Exploring a minibinder for a Bacillus vallismortis protein

The target is the FAS1-like dehydratase domain-containing protein from Bacillus vallismortis.

Target sequence: MKLVPGMKTAPFCIEVTREAVKRFAKCVYFHNDTEDDTIVPPTLPITFWNEVKIDWLSKFSKPVIHGKQSFFYQQPILVGKVYTCTITLKKITEKQGKRGRMLILDHELEGRQGESLHFTSSTTLIVYP

Starting binder: MKKLDIPAKVTVEGNRLTIDLFENEEDIDIVIEQLEEGEEALLSVAEDKNGKKYEVFITLKNGISFLYIKPLN

This is the structural model for those sequences.
């Protein structure tokens, strides 16, 4: 698949359950079962990538490396809510790295309820084609 | 848990959180060479401009690495 800025996933739904938040917190942050599991970690949207296939990433030699990640909240993510998300390839930068030609791929994940944008996440991925 | 000693920059500006890596491109090679599928590694402890500290972790799942943080204070 040829890389073109503007490539976008179909919308996909994310239900933020107490159990999903608890599982994420255990996997990446701590081993304390007594911690309040209603608190949504600010990096939770990174897990939303697992709920969709990103066609333009599947063709690269692995691994695809995370260089930068930003999270922007117009409204907080809440337990019990369902968000409609999309991921868009926004920008493609090519440069010469130590391992050869590098592509720097800037993505934006948007999370919405109806027409209301609740959060965005910008993700810069580094690939060696 | 594996520890890679890779510096990270964490920035908090209002309602925006940013995690930024790889000021040194050699650190990309460390991740490629040392982090295996399904693994998690502690990269470093980062400090924002207000003195708040974060442990920064990296995971590799399905050939894609992802960054997470845990506030320390």
């Amino acid at each position: 698949m040829k890389l073109v800025p503007g490539m976008k996933t179909a919308p996909f739904c994310i239900e933020v359950t107490r159990e999903a938040v608890k599982r994420f917190a255990k996997c990446v942050y701590f081993h304390n079962d007594t911690e309040d599991d209603t608190i949504v970690p600010p990096t939770l949207p990174i897990t939303f990538w697992n709920e969709v296939k990103i066609d333009w990433l599947s063709k690269f030699s692995k691994p695809v490396i995370h260089g930068k990640q930003s999270f922007f909240y117009q409204q907080p993510i809440l337990v019990g809510k369902v968000y409609t998300c999309t991921i868009t390839l926004k920008k493609i930068t090519e440069k010469q790295g130590k391992r050869g030609r590098m592509l720097i791929l800037d993505h934006e994940l948007e999370g919405r309820q109806g027409e209301s944008l609740h959060f965005t996440s910008s993700t810069t991925l580094i690939v060696y084609p | 848990m594996k520890k890679l000693d890779i510096p990270a920059k964490v920035t908090v500006e209002g309602n925006r959180l940013t995690i930024d890596l790889f000021e040194n491109e050699e650190d990309i090679d460390i991740v490629i060479e040392q982090l295996e599928e399904g693994e998690e590694a502690l990269l470093s402890v980062a400090e924002d401009k207000n003195g708040k500290k974060y442990e920064v972790f990296i995971t590799l799942k399905n050939g894609i690495s992802f960054l997470y943080i845990k506030p320390l204070n």

Every structure and change in binding described here is a computed prediction, not a measurement.

Problem: What does K61E, in the binder's fourth strand, do to binding?

Solution: It is predicted to be tolerated. Neither Lys61 nor Glu61 keeps steady contact with the target, which probably explains why reversing the charge matters little. The starting binder remains the current lead.

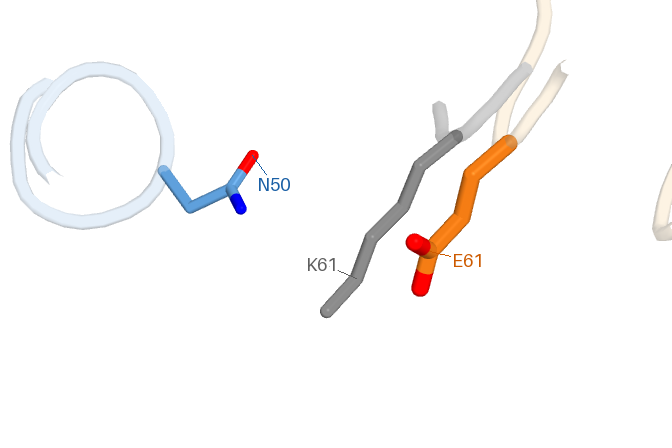
K61E is shown near target Asn50, with the old side chain gray, the new one orange and target residues blue. Only one of the repeated predictions is pictured each time, with dashes for its possible hydrogen bonds; a bond that most other predictions lack is treated as absent in the text.

Problem: How does E40Q, in the third strand, compare?

Solution: Predicted affinity is essentially unchanged. Glu40 only grazes target Val28, and the uncharged Gln40 grazes target Cys27 instead, so this position seems peripheral. The replacement is not kept.

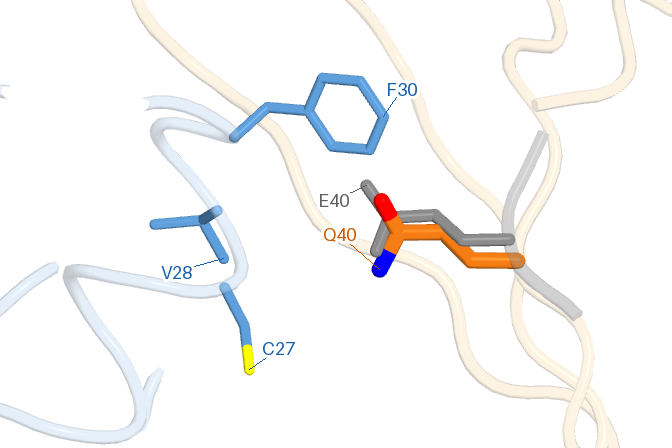
E40Q is shown with target Cys27, Val28 and Phe30.

Problem: What follows from L21R+F22M, in the loop after the second strand?

Solution: The pair is predicted to boost binding and becomes the current lead. Arg21 keeps leucine's backbone hydrogen bond with target Gly67, rests against that residue and adds a hydrogen bond to the backbone of target His66. Phe22 lay against target Ile65 and Gly67, whereas Met22 touches Gly67 and reaches target Ile104, Thr124 and Ile126. Flexible methionine may fit this largely nonpolar patch better than a rigid ring, though this candidate cannot apportion the credit.

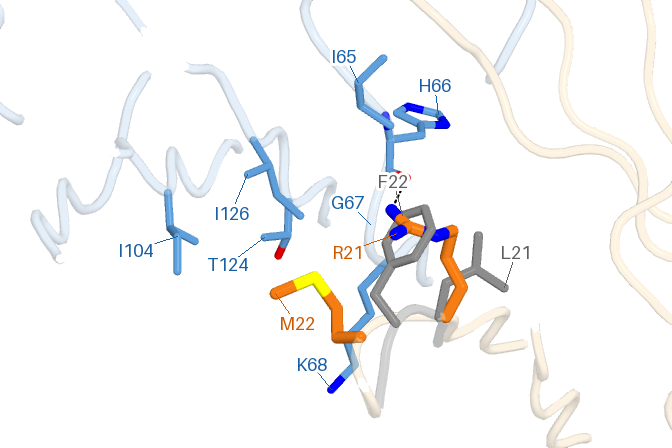
L21R+F22M is shown with target Ile65, His66, Gly67, Lys68, Ile104, Thr124 and Ile126.

Problem: How does V31M+K70V, in the helix and fifth strand, fare?

Solution: Predicted affinity falls, and the pair is dropped. Met31 meets target Ile65 as valine did, and Val70 meets target Val28 and Tyr29 as lysine did. Binder Leu67 loses a hydrogen bond to target His66, but the contacts do not reveal which replacement is responsible.

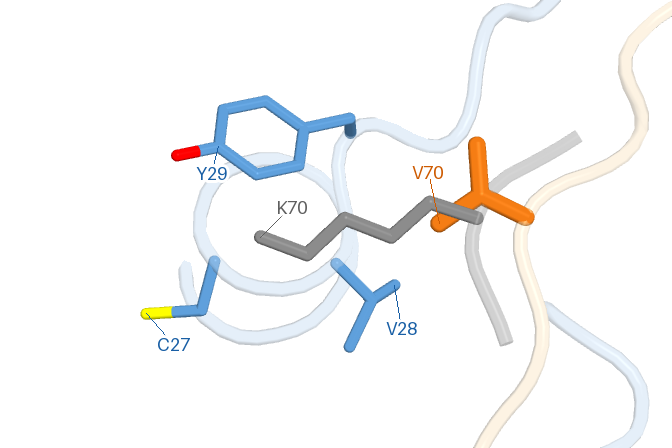
K70V is shown with target Cys27, Val28 and Tyr29.

Problem: What is the effect of L17S+L60V, in the second and fourth strands?

Solution: It is predicted to be severely damaging and is discarded. Ser17 retains the backbone hydrogen bond with target Phe71 but gives up leucine's nonpolar contacts with that ring and target Pro42. Val60 loses only a glancing contact with target Pro63, making position 17 the likelier, though unproven, cause.

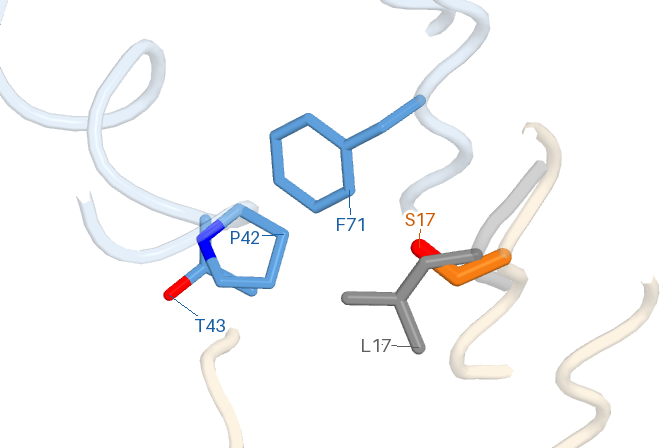
L17S is shown with target Pro42, Thr43 and Phe71.

Problem: What happens with I28T+P71E, in the helix and fifth strand?

Solution: Predicted affinity rises, making this the current lead. Thr28 gives up isoleucine's contacts with target Ile65 and Ile126. Pro71 lay against target Tyr29, while Glu71 only brushes target Val28, Tyr29 and Phe30. These lighter contacts do not explain the gain. Removing proline may help by freeing a backbone NH, or the helix may sit better, since binder Glu26 gains a hydrogen bond to the backbone of target Lys98.

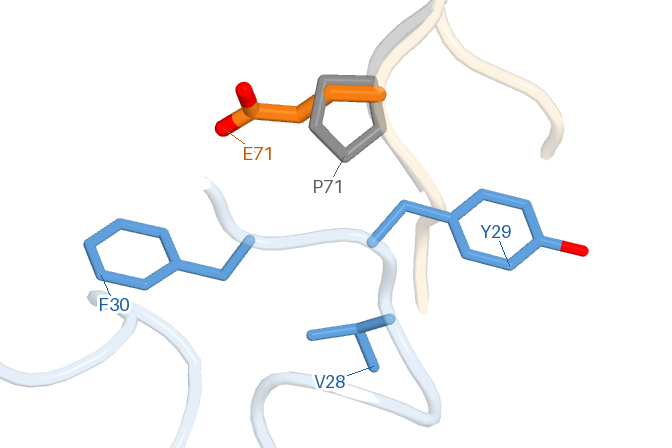
P71E is shown with target Val28, Tyr29 and Phe30.

Problem: How does the helix replacement D29S affect binding?

Solution: It is predicted to be tolerated, and the current lead stands. Asp29 touches target Ile65, Ile126 and Tyr128 and hydrogen-bonds to the tyrosine. The smaller Ser29 keeps only the Ile65 contact, suggesting that the hydrogen bond is dispensable.

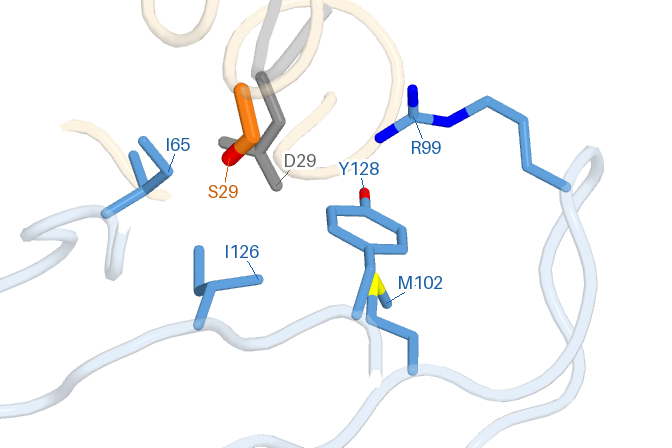
D29S is shown with target Ile65, Arg99, Met102, Ile126 and Tyr128.

Problem: What does E33Y, farther along the helix, do?

Solution: It is expected to hurt badly and is set aside. Glu33 lies against target Ile65 and forms a salt bridge with target Arg99, whereas Tyr33 finds no steady partner. A bulky neutral ring cannot replace the charge pairing and may displace the helix, as binder Glu25 also loses its salt bridge with target Lys95.

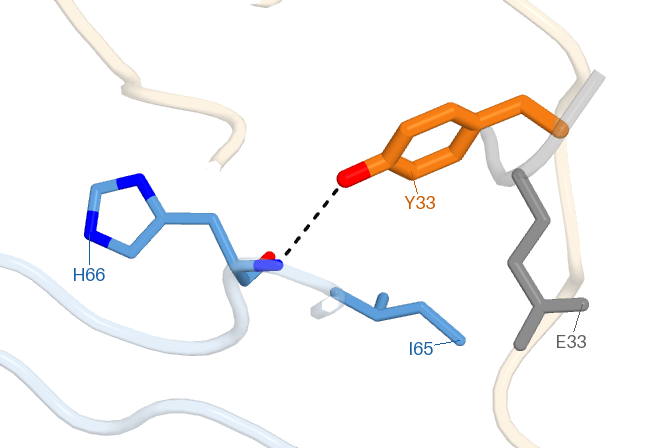
E33Y is shown with target Ile65 and His66, the old binder superimposed on the new pose.

Problem: How does the loop replacement R21H compare with the current lead?

Solution: It is predicted to diminish binding, so arginine stays. His21 reproduces arginine's contacts with target His66 and Gly67, leaving no local explanation. The cost may be indirect, since binder Glu26 loses its hydrogen bond to the backbone of target Lys98.

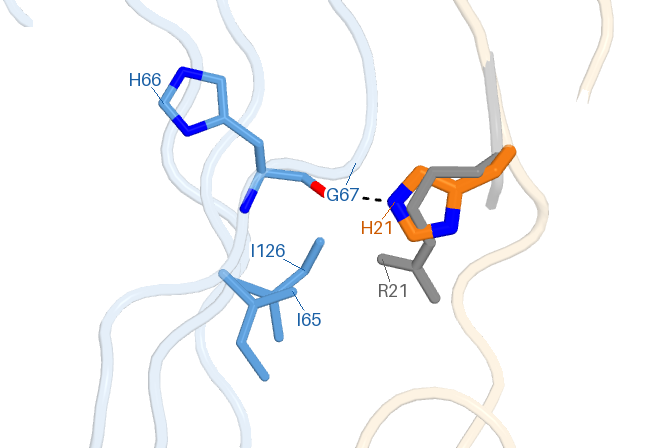
R21H is shown with target Ile65, His66, Gly67 and Ile126.

Problem: What comes of R21L+E26K, in the loop and helix?

Solution: Predicted affinity falls steeply, and neither replacement is kept. Leu21 still pairs with target Gly67 but lacks the hydrogen bond to target His66. Glu26 nestled against target Gly97, Lys98 and Met102, while Lys26 has no lasting contact. This lysine- and arginine-bearing target loop may repel a positive charge, but the two effects cannot be separated.

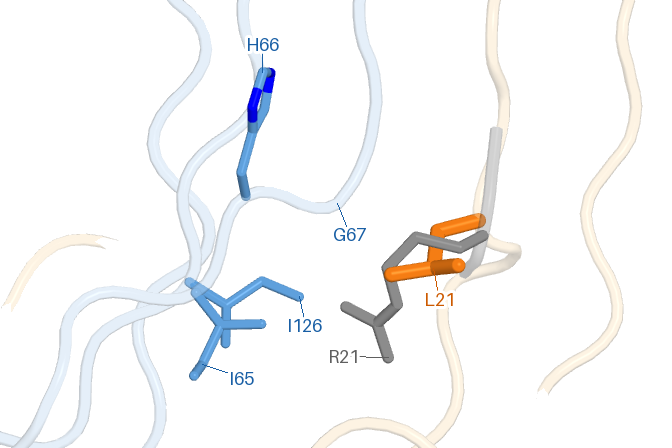
R21L is shown with target Ile65, His66, Gly67 and Ile126.

Problem: How does R21T+E26Y, at the same positions, fare?

Solution: This pair is predicted to be highly damaging and is dropped. Thr21 hydrogen-bonds to the backbone of target Gly67 but no longer to target His66. Tyr26 leaves the target's Lys98 loop and merely skims Ile65 and His66. Losing the glutamate may again matter, although Arg21 is lost with it.

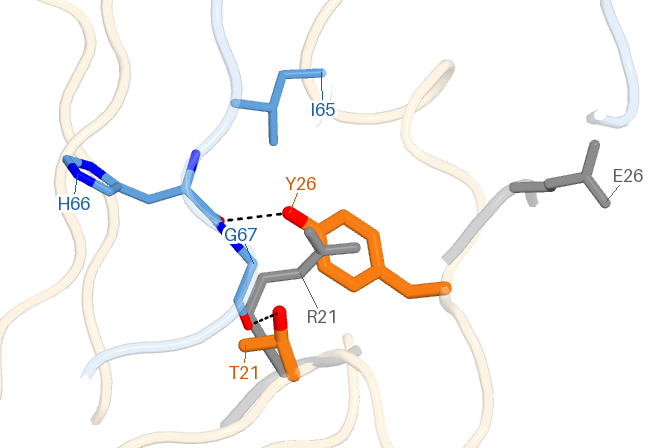
R21T+E26Y is shown with target Ile65, His66 and Gly67, the old binder superimposed on the new pose.

Problem: What is the effect of I19A+D20E, in the second strand?

Solution: Predicted affinity falls sharply, so the current lead stays. Ala19 keeps the backbone hydrogen bond with target Gln69, and Glu20 meets target Lys68 as aspartate did. Next door, binder Met22 loses touch with target Gly67 and Thr124. Either the smaller side chain at 19 or the longer one at 20 might unsettle that loop.

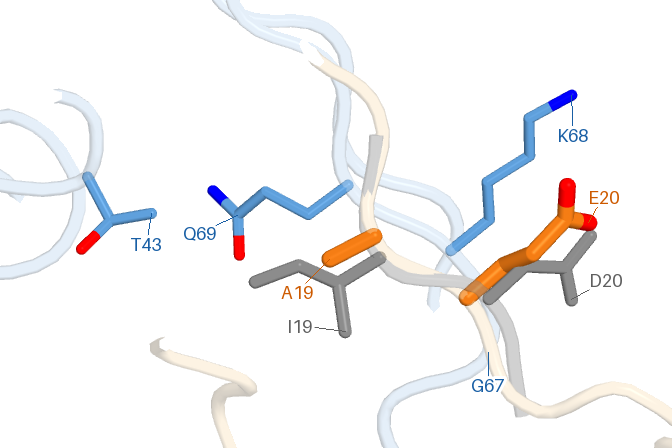
I19A+D20E is shown with target Thr43, Gly67, Lys68 and Gln69.

Problem: What happens with D20E+I30Y, in the second strand and helix?

Solution: The combination is expected to hurt greatly and is not retained. Glu20 still meets target Lys68, but Tyr30 loses isoleucine's contact with target Arg99. Binder Met22 again parts from target Gly67 and Thr124, which casts suspicion on the shared D20E without isolating it.

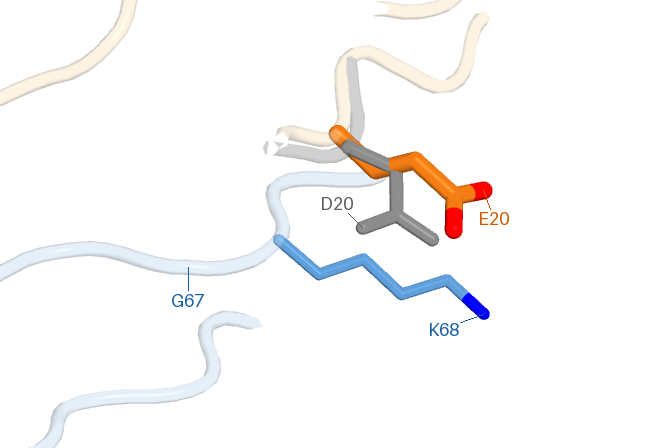
D20E is shown with target Gly67 and Lys68.

Problem: What does L17N, in the second strand, do?

Solution: It is predicted to diminish binding greatly, and leucine stays. Asn17 preserves the contact with target Pro42 and the backbone bond with target Phe71, but no longer leans on the ring. As with serine, a polar group probably suits this nonpolar spot poorly.

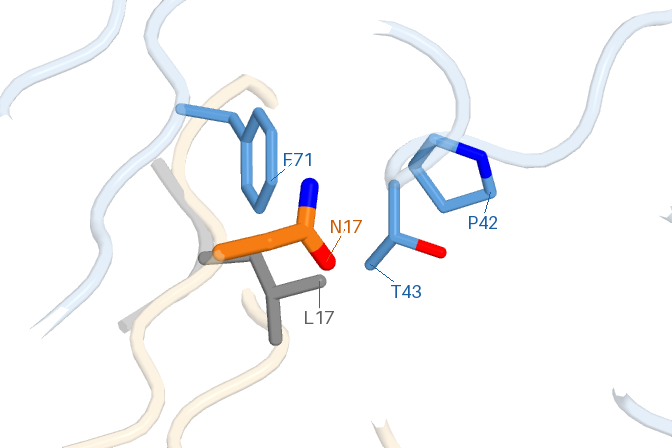
L17N is shown with target Pro42, Thr43 and Phe71.

Problem: How does G63R+L67N, in the fifth strand and the loop before it, compare?

Solution: Predicted affinity falls a long way, and the pair is discarded. Arg63 keeps glycine's backbone bond with target Val64 and adds hydrogen bonds to the backbone of target Phe60 and Ser61. Asn67 keeps leucine's contacts with target His66 and adds a hydrogen bond there. These additions do not explain the loss, but the loop may need glycine's flexibility, or the strand a nonpolar side chain.

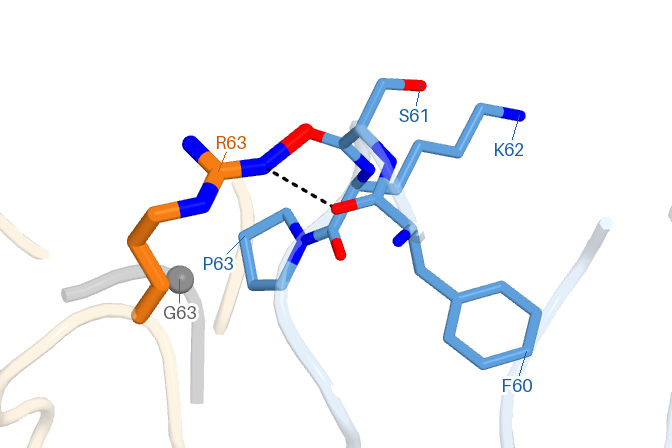
G63R is shown with target Phe60, Ser61, Lys62 and Pro63.

Problem: What follows from M22F, which restores the starting loop residue?

Solution: It is expected to hurt, so methionine stays. Met22 reaches target Gly67, Thr124 and Ile126, whereas Phe22 only brushes Gly67. This single replacement supports the idea that methionine fits the patch better and contributed to the earlier gain.

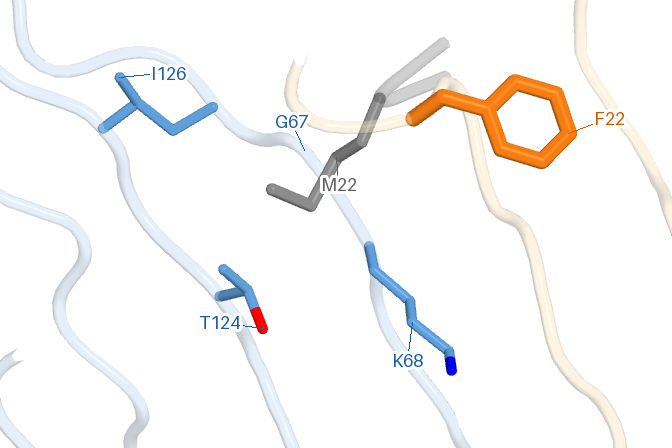
M22F is shown with target Gly67, Lys68, Thr124 and Ile126.

Problem: How does L17I, in the second strand, affect binding?

Solution: It is predicted to be advantageous and becomes the current lead. Ile17 keeps the contact with target Pro42 and the backbone bond with target Phe71, though it loses leucine's contact with the ring. The contacts do not explain the gain, but isoleucine is nonpolar, unlike serine and asparagine, and its branched shape may steady the strand.

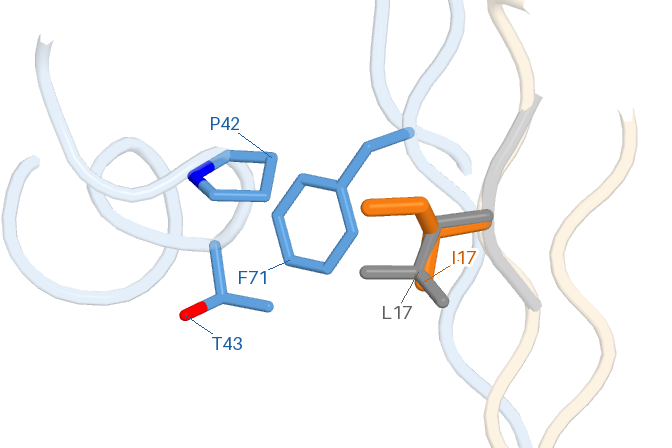
L17I is shown with target Pro42, Thr43 and Phe71.

Problem: What is the effect of D20G, at the end of that strand?

Solution: Predicted affinity falls markedly, and aspartate is retained. Asp20 rests against target Lys68, while Gly20 scarcely reaches target Gly67 and Lys68. Glycine removes a complementary charge and may loosen the backbone. Since both Glu20 candidates also fared poorly, length may matter along with charge.

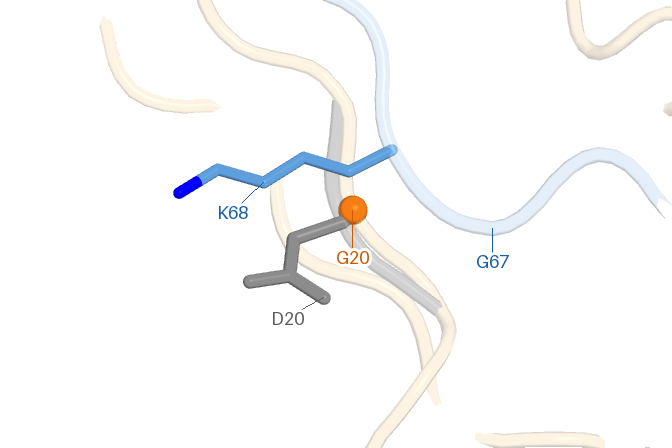
D20G is shown with target Gly67 and Lys68.

Problem: What does the helix replacement D29L do?

Solution: It is predicted to be severely damaging and is dropped. Asp29 touches target Ile65 and hydrogen-bonds to target Tyr128, but with Leu29 no reliable bound arrangement emerges, so its contacts are unknown. Because serine was tolerated without that bond, leucine's bulk or nonpolar character is the likelier cause.

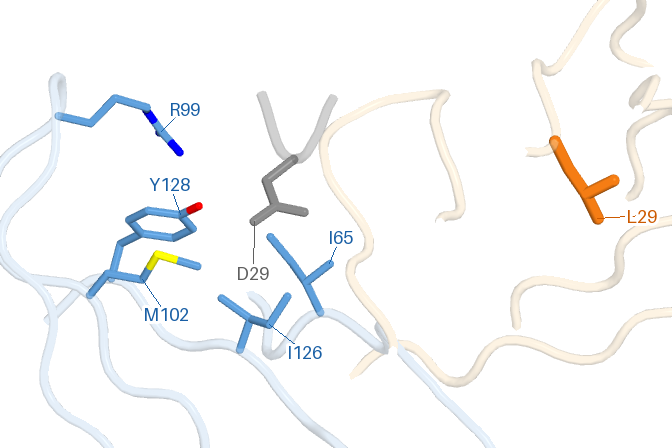
D29L is shown with target Ile65, Arg99, Met102, Ile126 and Tyr128, the variant superimposed on the earlier design's pose.

The best design carries L17I+L21R+F22M+I28T+P71E. Its interface is modelled with confidence, and its predicted binding is far better than the starting binder's.

Final binder: MKKLDIPAKVTVEGNRITIDRMENEEDTDIVIEQLEEGEEALLSVAEDKNGKKYEVFITLKNGISFLYIKELN

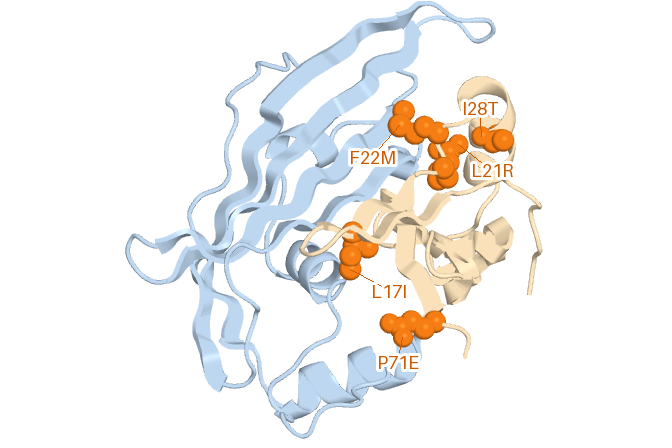
The final complex is shown with the target pale blue, the binder pale orange and the changed side chains as orange spheres.

The predictions favor a binder that pairs its backbone with the target strand from Val64 to Tyr73, using binder positions 15 to 21 and 63 to 67. Along this edge they favor a nonpolar residue at 17, preferably isoleucine, beside target Pro42, aspartate at 20 beside target Lys68, arginine at 21, and flexible methionine at 22 against target Thr124 and Ile126.

In the helix, they favor acidic residues facing target Lys95, Lys98 and Arg99, most clearly binder Glu33 and probably Glu26, with a small polar residue at 29. Binder Thr28 and Glu71 are supported only as a pair, although in the final model Glu71 forms a backbone hydrogen bond with target Val28. Binder positions 40 and 61 appear permissive. The predictions argue against polar residues at 17, glycine at 20, histidine at 21, phenylalanine at 22, leucine at 29 and tyrosine at 33.